# Editing a minibinder against a Maleae cystatin domain-containing protein

The target is a cystatin domain-containing protein from Maleae.

Target sequence: MRPHYLLALFALLVPLVSAAKGSWKPVNISDPSVVELGKWSVSEFNKDVTLTKQLVFEKLVSGGSAVFKAGKLYALLFAARNESLADSGDNYLAGAWVQWSGKKRLIAFYKHKGRKN

Starting binder sequence: QIRIEIKSPEPSKEFTRYLEELLEMAEANDDDSFILIKLDPNNPEDIEVFREFVEFARELLEKADQ

All structures and binding effects here come from computation, not measurement.

## E55D

I'm planning to introduce E55D in the binder's second helix, where the glutamate grazes target A19 and A20. What happens to binding?

Predicted binding stays put. The shorter aspartate makes no lasting contact, and binder K38 loses a backbone hydrogen bond to target R105. The glutamate probably contributes little. The starting design remains the best so far.

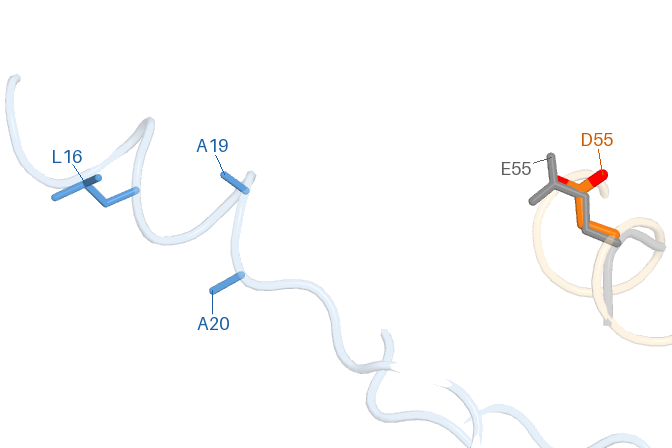
E55D beside target L16, A19 and A20, with the old side chain gray, the new one orange and the target's residues blue. Each close-up shows one of several predicted models, with close polar atoms joined by dashes; a bond that most other predictions lack is treated as absent in the text.

## L36R

Binder loop residue L36 rests against target F45 and D48, and its backbone hydrogen-bonds to that of target F109. Could you check whether L36R gives the target a stronger partner?

No, an equivalent one is predicted, and the edit is dropped. Arginine loses the D48 contact despite its opposite charge. It keeps F45 and the backbone bond, which may be what matters here.

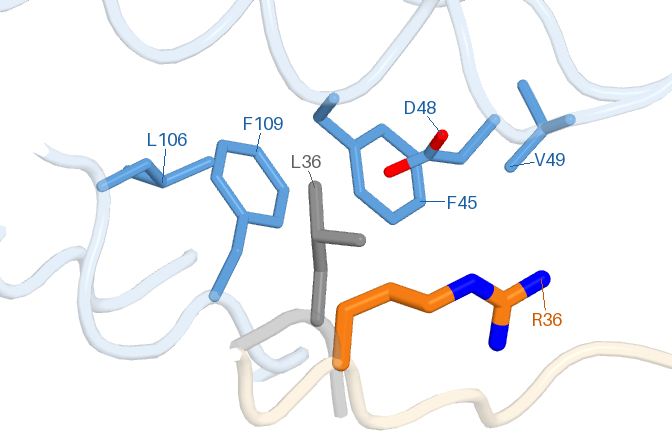
L36R with target F45, D48 and F109.

## L23R

L23, in the binder's first helix, has no stable contact with the target. In which direction does L23R shift affinity?

Neither direction; predicted affinity is about unchanged. Arginine also finds no partner, which probably explains the result, although binder I37 now meets target A108. The edit is not kept.

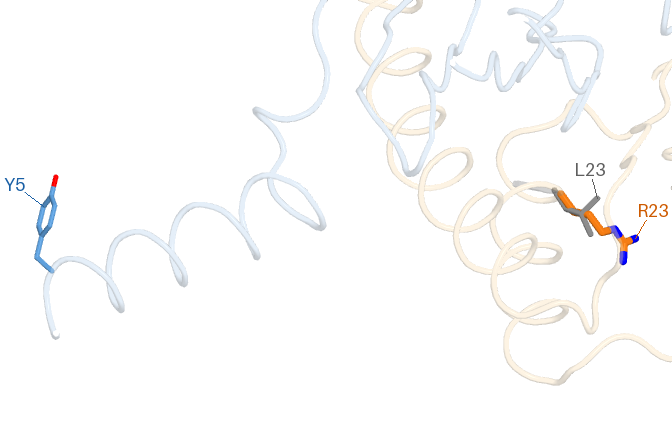
L23R with target Y5.

## F56E

F56, in the binder's second helix, lies against target W24, G63, G64 and A75. Is F56E expected to increase affinity?

Yes, an increase is expected, and this mutant becomes the best design so far. Glutamate keeps W24 and A75 but leaves the glycines. Binder E52 gains a hydrogen bond to W24, and binder A57 takes over from F53 against target L93. Removing the bulky ring may let the helix settle more favorably.

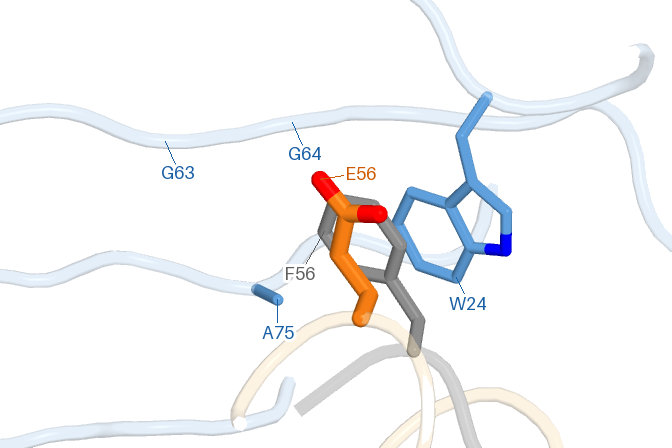
F56E with target W24, G63, G64 and A75.

## A64Y

Near the end of the same helix, binder A64 just brushes target L77. Does A64Y favor binding or disfavor it?

It favors binding in the prediction, and is carried forward. Tyrosine reaches target V61, L77 and H112 and hydrogen-bonds to target N91, while binder D65 gains a hydrogen bond to H112. The ring probably covers surface that alanine cannot reach, with a hydroxyl suited to its polar edge.

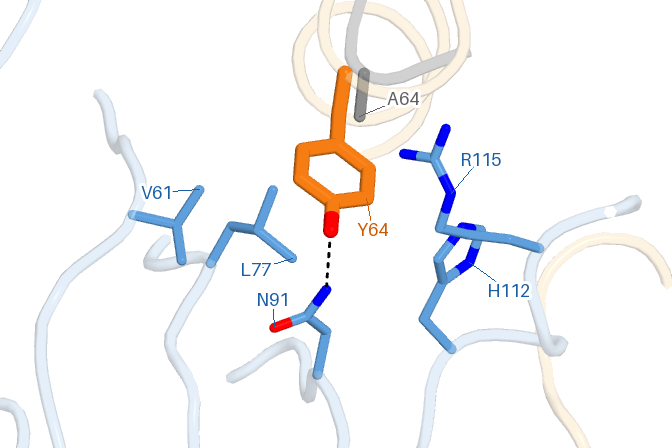
A64Y with target V61, L77, N91 and H112.

## E10K and E52R

Binder E10 sits in a loop with no lasting target contact, while E52 hydrogen-bonds to target W24 and the G22 backbone and leans on target F68. Where does the mutant with E10K and E52R stand relative to the best design so far?

Behind it in predicted binding, so both edits are dropped. K10 makes no steady contact, and R52 keeps F68 without the hydrogen bonds. The binder shifts, losing backbone bonds to target K111 and K113. Charge reversal at 52 is the likelier cause, but is not tested alone.

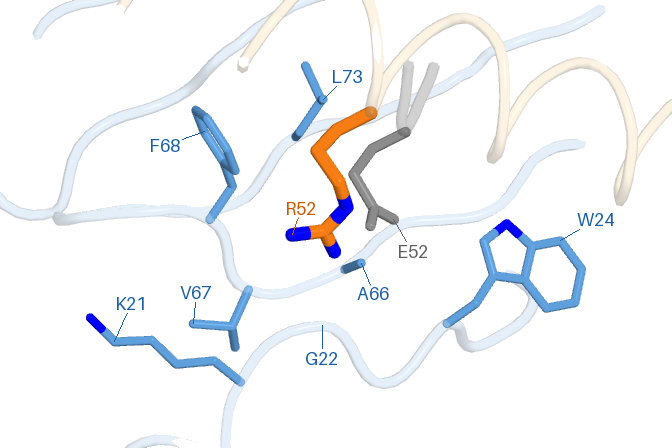
E52R with target G22, W24 and F68.

## L39Q

I'm planning to introduce L39Q in the binder's loop, where leucine touches target I107. What happens to binding?

Modelled binding holds steady, and leucine stays. Glutamine still meets I107, suggesting that its methylene groups can stand in for leucine at this contact.

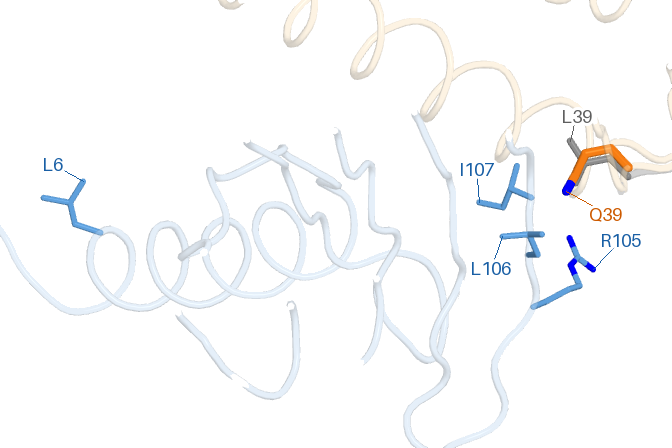
L39Q with target R105, L106 and I107.

## V49A

Binder V49, in the second helix, nestles among target F68, L73, W97 and I107. Could you check whether V49A makes a stronger partner?

No, a weaker one is predicted, so valine stays. Alanine loses I107 but keeps the others. The binder also shifts, pulling its L22 and A26 off target Y110 and breaking a backbone bond to target K113. That rearrangement may cost more than the trimmed side chain itself.

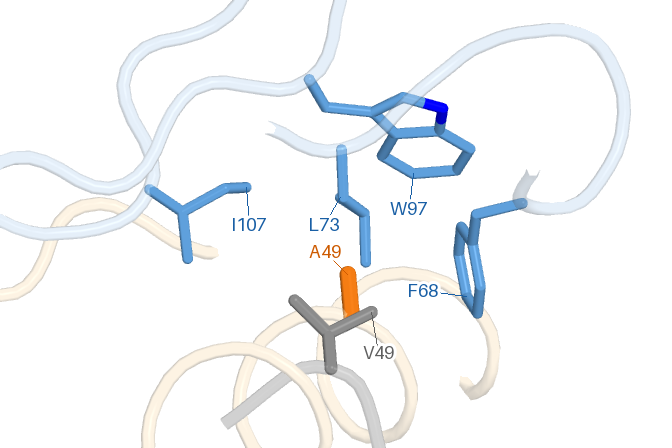
V49A with target F68, L73, W97 and I107.

## F34H and L61V

Binder loop residue F34 touches target F45, V49 and K53, while L61 in the second helix touches target L77, L93 and H112. Which way do F34H and L61V shift affinity?

Upward; affinity is predicted to rise, and both edits are carried forward. Histidine keeps only F45, and valine keeps L93 and H112. These reduced contacts do not explain the gain, and neither edit can be credited alone.

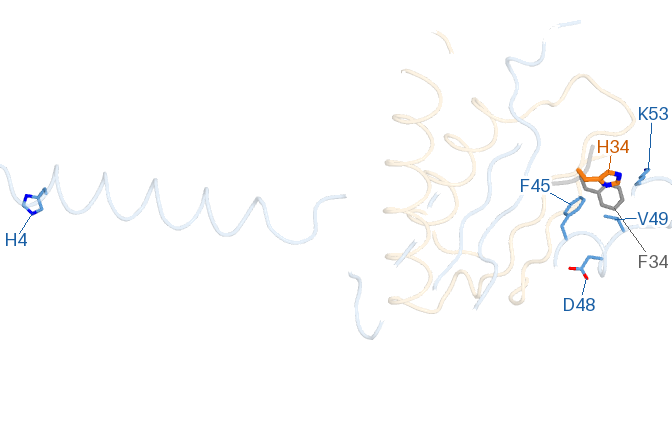
F34H with target F45, V49 and K53.

## L60F and Y64L

Binder L60 lies over target G63 and A75, and binder Y64 covers target V61, L77 and N91, hydrogen-bonding to the last. Are L60F and Y64L expected to increase affinity?

No; a large decrease is expected, and neither is kept. F60 now meets target W24, K25, P26 and G64, and L64 meets only P26. The N91 bond is gone, as are backbone bonds to target K111 and K113. Extra bulk at 60, loss of the tyrosine anchor, or both may displace the helix.

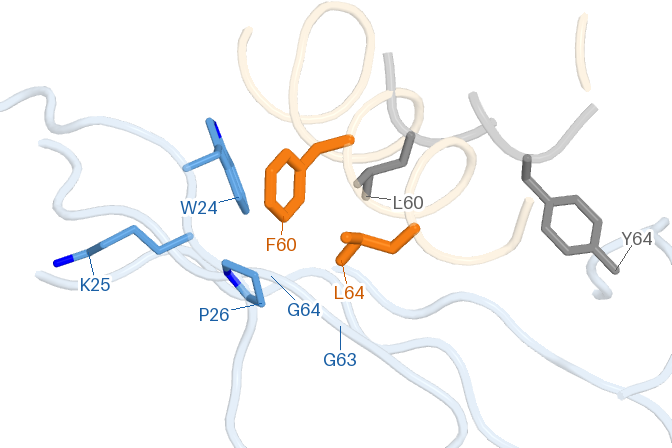
L60F and Y64L, with the old binder laid onto the new pose, near target W24, K25, P26, G63 and G64.

## E48I and F53L

In the binder's second helix, E48 touches target F68 and forms a salt bridge with K69, while F53 sits on target A75, A94, G95, A108 and Y110. Do E48I and F53L favor binding or disfavor it?

Neither, the prediction suggests, so both are set aside. Isoleucine keeps F68, and leucine meets target W24, A75, G95 and I107. Binder E45 takes over the salt bridge to K69, which, with leucine's new packing, may offset the losses.

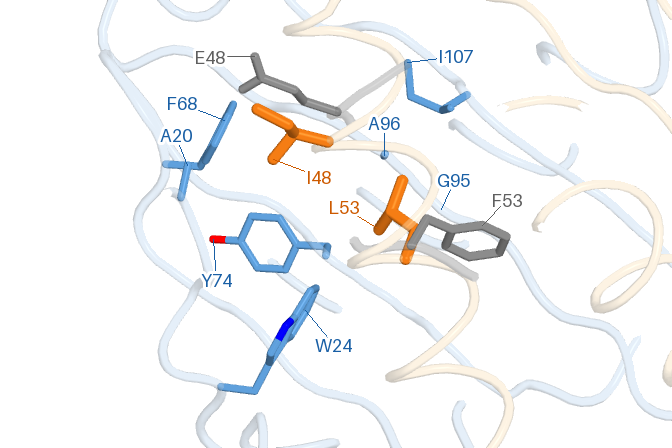
F53L and E48I with target W24, F68, G95 and I107.

## E45R

Binder E45, also in the second helix, rests against target K69 and W97. Where does the E45R mutant stand relative to the best design so far?

Level with it in computed binding, and it is not adopted. Arginine leaves the like-charged K69 but keeps W97, a contact that apparently accepts either charge.

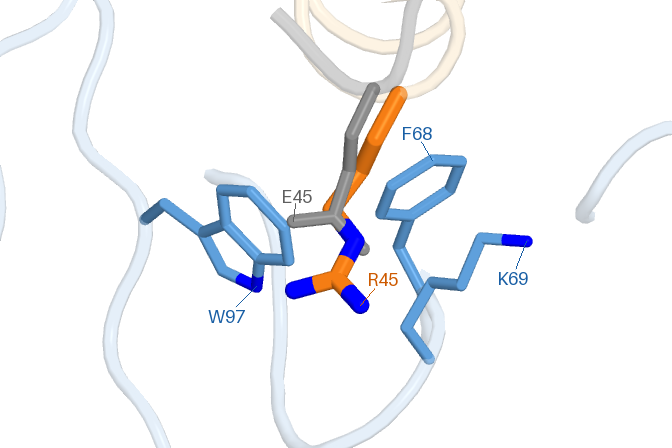
E45R with target F68, K69 and W97.

## R3F

I'm planning to introduce R3F, replacing a binder arginine that forms a salt bridge with target D48 and hydrogen-bonds to its backbone. What happens to binding?

Binding is predicted to stay put, and arginine remains. Phenylalanine has no lasting contact, while binder D32 now touches target K53. The lost bonds may be worth little because water competes for such polar groups.

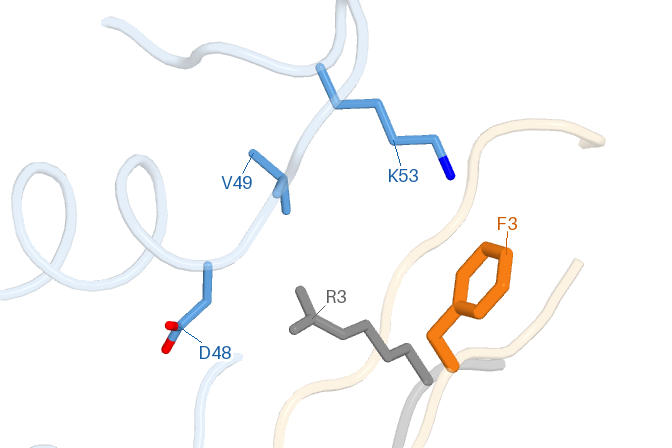
R3F with target D48, V49 and K53.

## E27D and V49A

Binder loop residue E27 lies against target K111, their backbones hydrogen-bonded, and binder V49 touches target F68, L73, W97 and I107. Could you check whether E27D with V49A gives a stronger partner?

No, a comparable one is predicted, and neither edit is kept. Aspartate preserves the K111 contacts, adds a salt bridge to it and touches target K113. Alanine again loses I107. The effects might cancel, or both might be small.

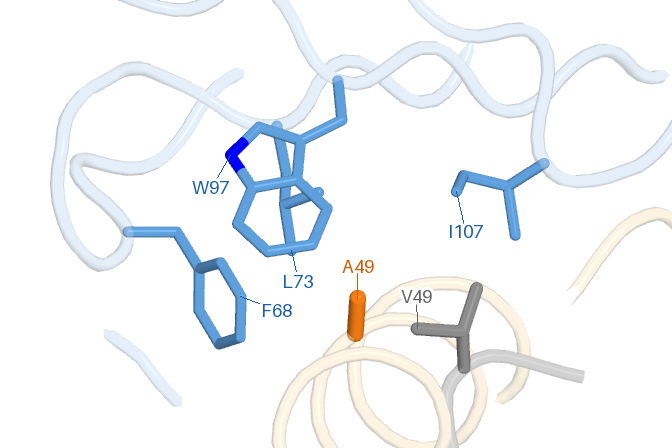
V49A among target F68, L73, W97 and I107.

## H34Y and V49A

Binder H34 touches target F45, and binder V49 occupies the same hydrophobic cluster as before. In which direction do H34Y and V49A shift affinity?

Neither; computed affinity is about the same, so the pair is dropped. Tyrosine adds target V49 and K53, while alanine loses target I107 and binder E45 leaves target W97. Phenylalanine at 34 has the same reach, hinting that these extra contacts bring little.

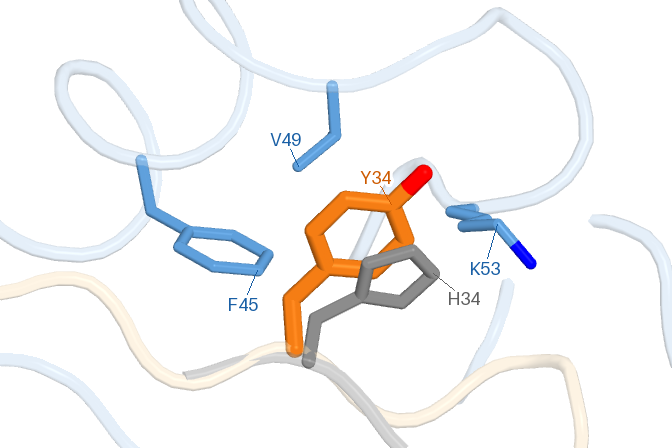
H34Y with target F45, V49 and K53.

## V49A with H34 and V61 in place

Binder V49 still touches target F68, L73, W97 and I107. Is V49A alone expected to increase affinity, now that the binder carries F34H and L61V?

No; little change is expected, and valine stays. Alanine loses I107 as before, but the contacts with target Y110 and K113 survive. This suggests that the earlier penalty depends on the surrounding design and its shift in pose. It also suggests that E27D and H34Y have little loss to offset.

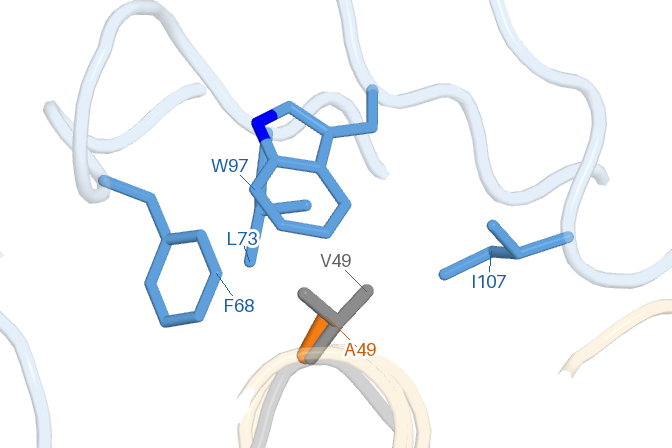
V49A beside target F68, L73, W97 and I107.

## I35V

Binder loop residue I35 leans on target Y110. Does I35V favor binding or disfavor it?

Neither, as modelled, and the edit is set aside. Valine still reaches Y110, so the smaller branched side chain seems sufficient.

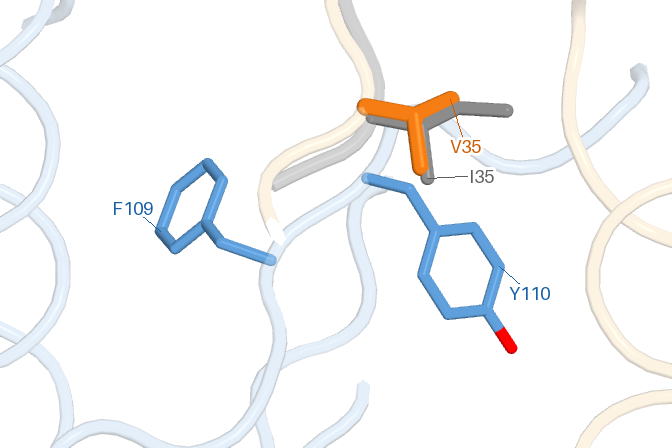
I35V with target F109 and Y110.

## L22N

L22, in the binder's first helix, also rests on target Y110. Where does the L22N mutant stand relative to the best design so far?

Behind it in predicted binding, so leucine stays. Asparagine makes no stable contact, and binder M25 and E27 lose their backbone bonds to target K113 and K111. Leucine's hydrophobic contact with the ring probably holds this stretch in position for those bonds.

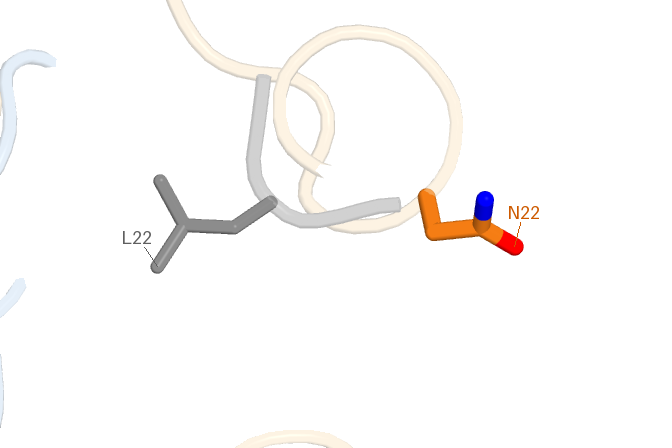
L22N, with the old binder laid onto the new pose and no target residue close enough to be drawn.

## E5I

I'm planning to introduce E5I, where the binder's glutamate lies near the likewise negative target D48. What happens to binding?

Predicted binding stays about the same, and the edit is not kept. Isoleucine removes the like-charge pairing but makes no lasting contact, so any repulsion is probably weak.

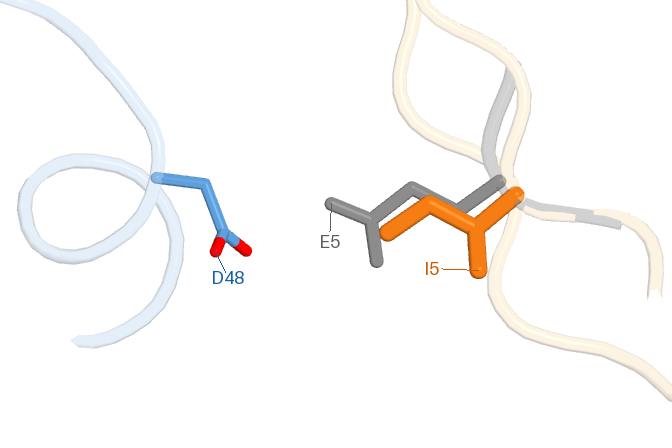
E5I with target D48.

## F56E, A64Y, F34H and L61V together

The best design overall carries these four edits. It is predicted to bind far better than the starting design, and its interface is modelled with confidence.

Final binder sequence: QIRIEIKSPEPSKEFTRYLEELLEMAEANDDDSHILIKLDPNNPEDIEVFREFVEEARELVEKYDQ

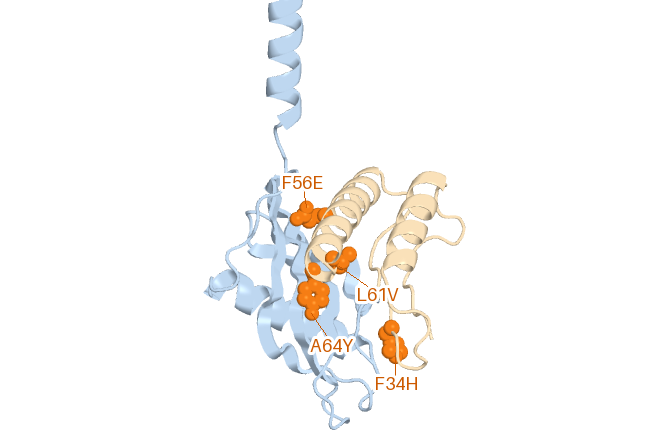
The whole final complex, with the target pale blue, the binder pale orange and the side chains that differ from the start as orange spheres.

What does this target want from a binder?

The predictions favor a helix that lays hydrophobic side chains across the target's strands, here binder V49, F53, L60 and V61. They favor tyrosine at binder position 64, which covers target V61 and L77 and hydrogen-bonds to target N91. Beside target W24 they prefer glutamate to phenylalanine at binder 56, and probably a hydrogen-bonding glutamate at 52. Binder H34 and V61 are supported only as a pair.

They also favor keeping the backbone bonds from binder M25 and E27 to target K113 and K111, apparently supported by hydrophobic binder L22 on target Y110. Every mutant with weaker predicted binding loses at least one of these. Binder L36 and K38 add backbone bonds to target F109 and I107.

The substitutions tried at binder 3, 5, 23, 35, 36, 39, 45 and 55 make little predicted difference. The predictions argue against polar asparagine at 22, E10K with E52R, and especially L60F with Y64L. Alanine at binder 49 is tolerated in one background and costly in another, so valine is the safer choice.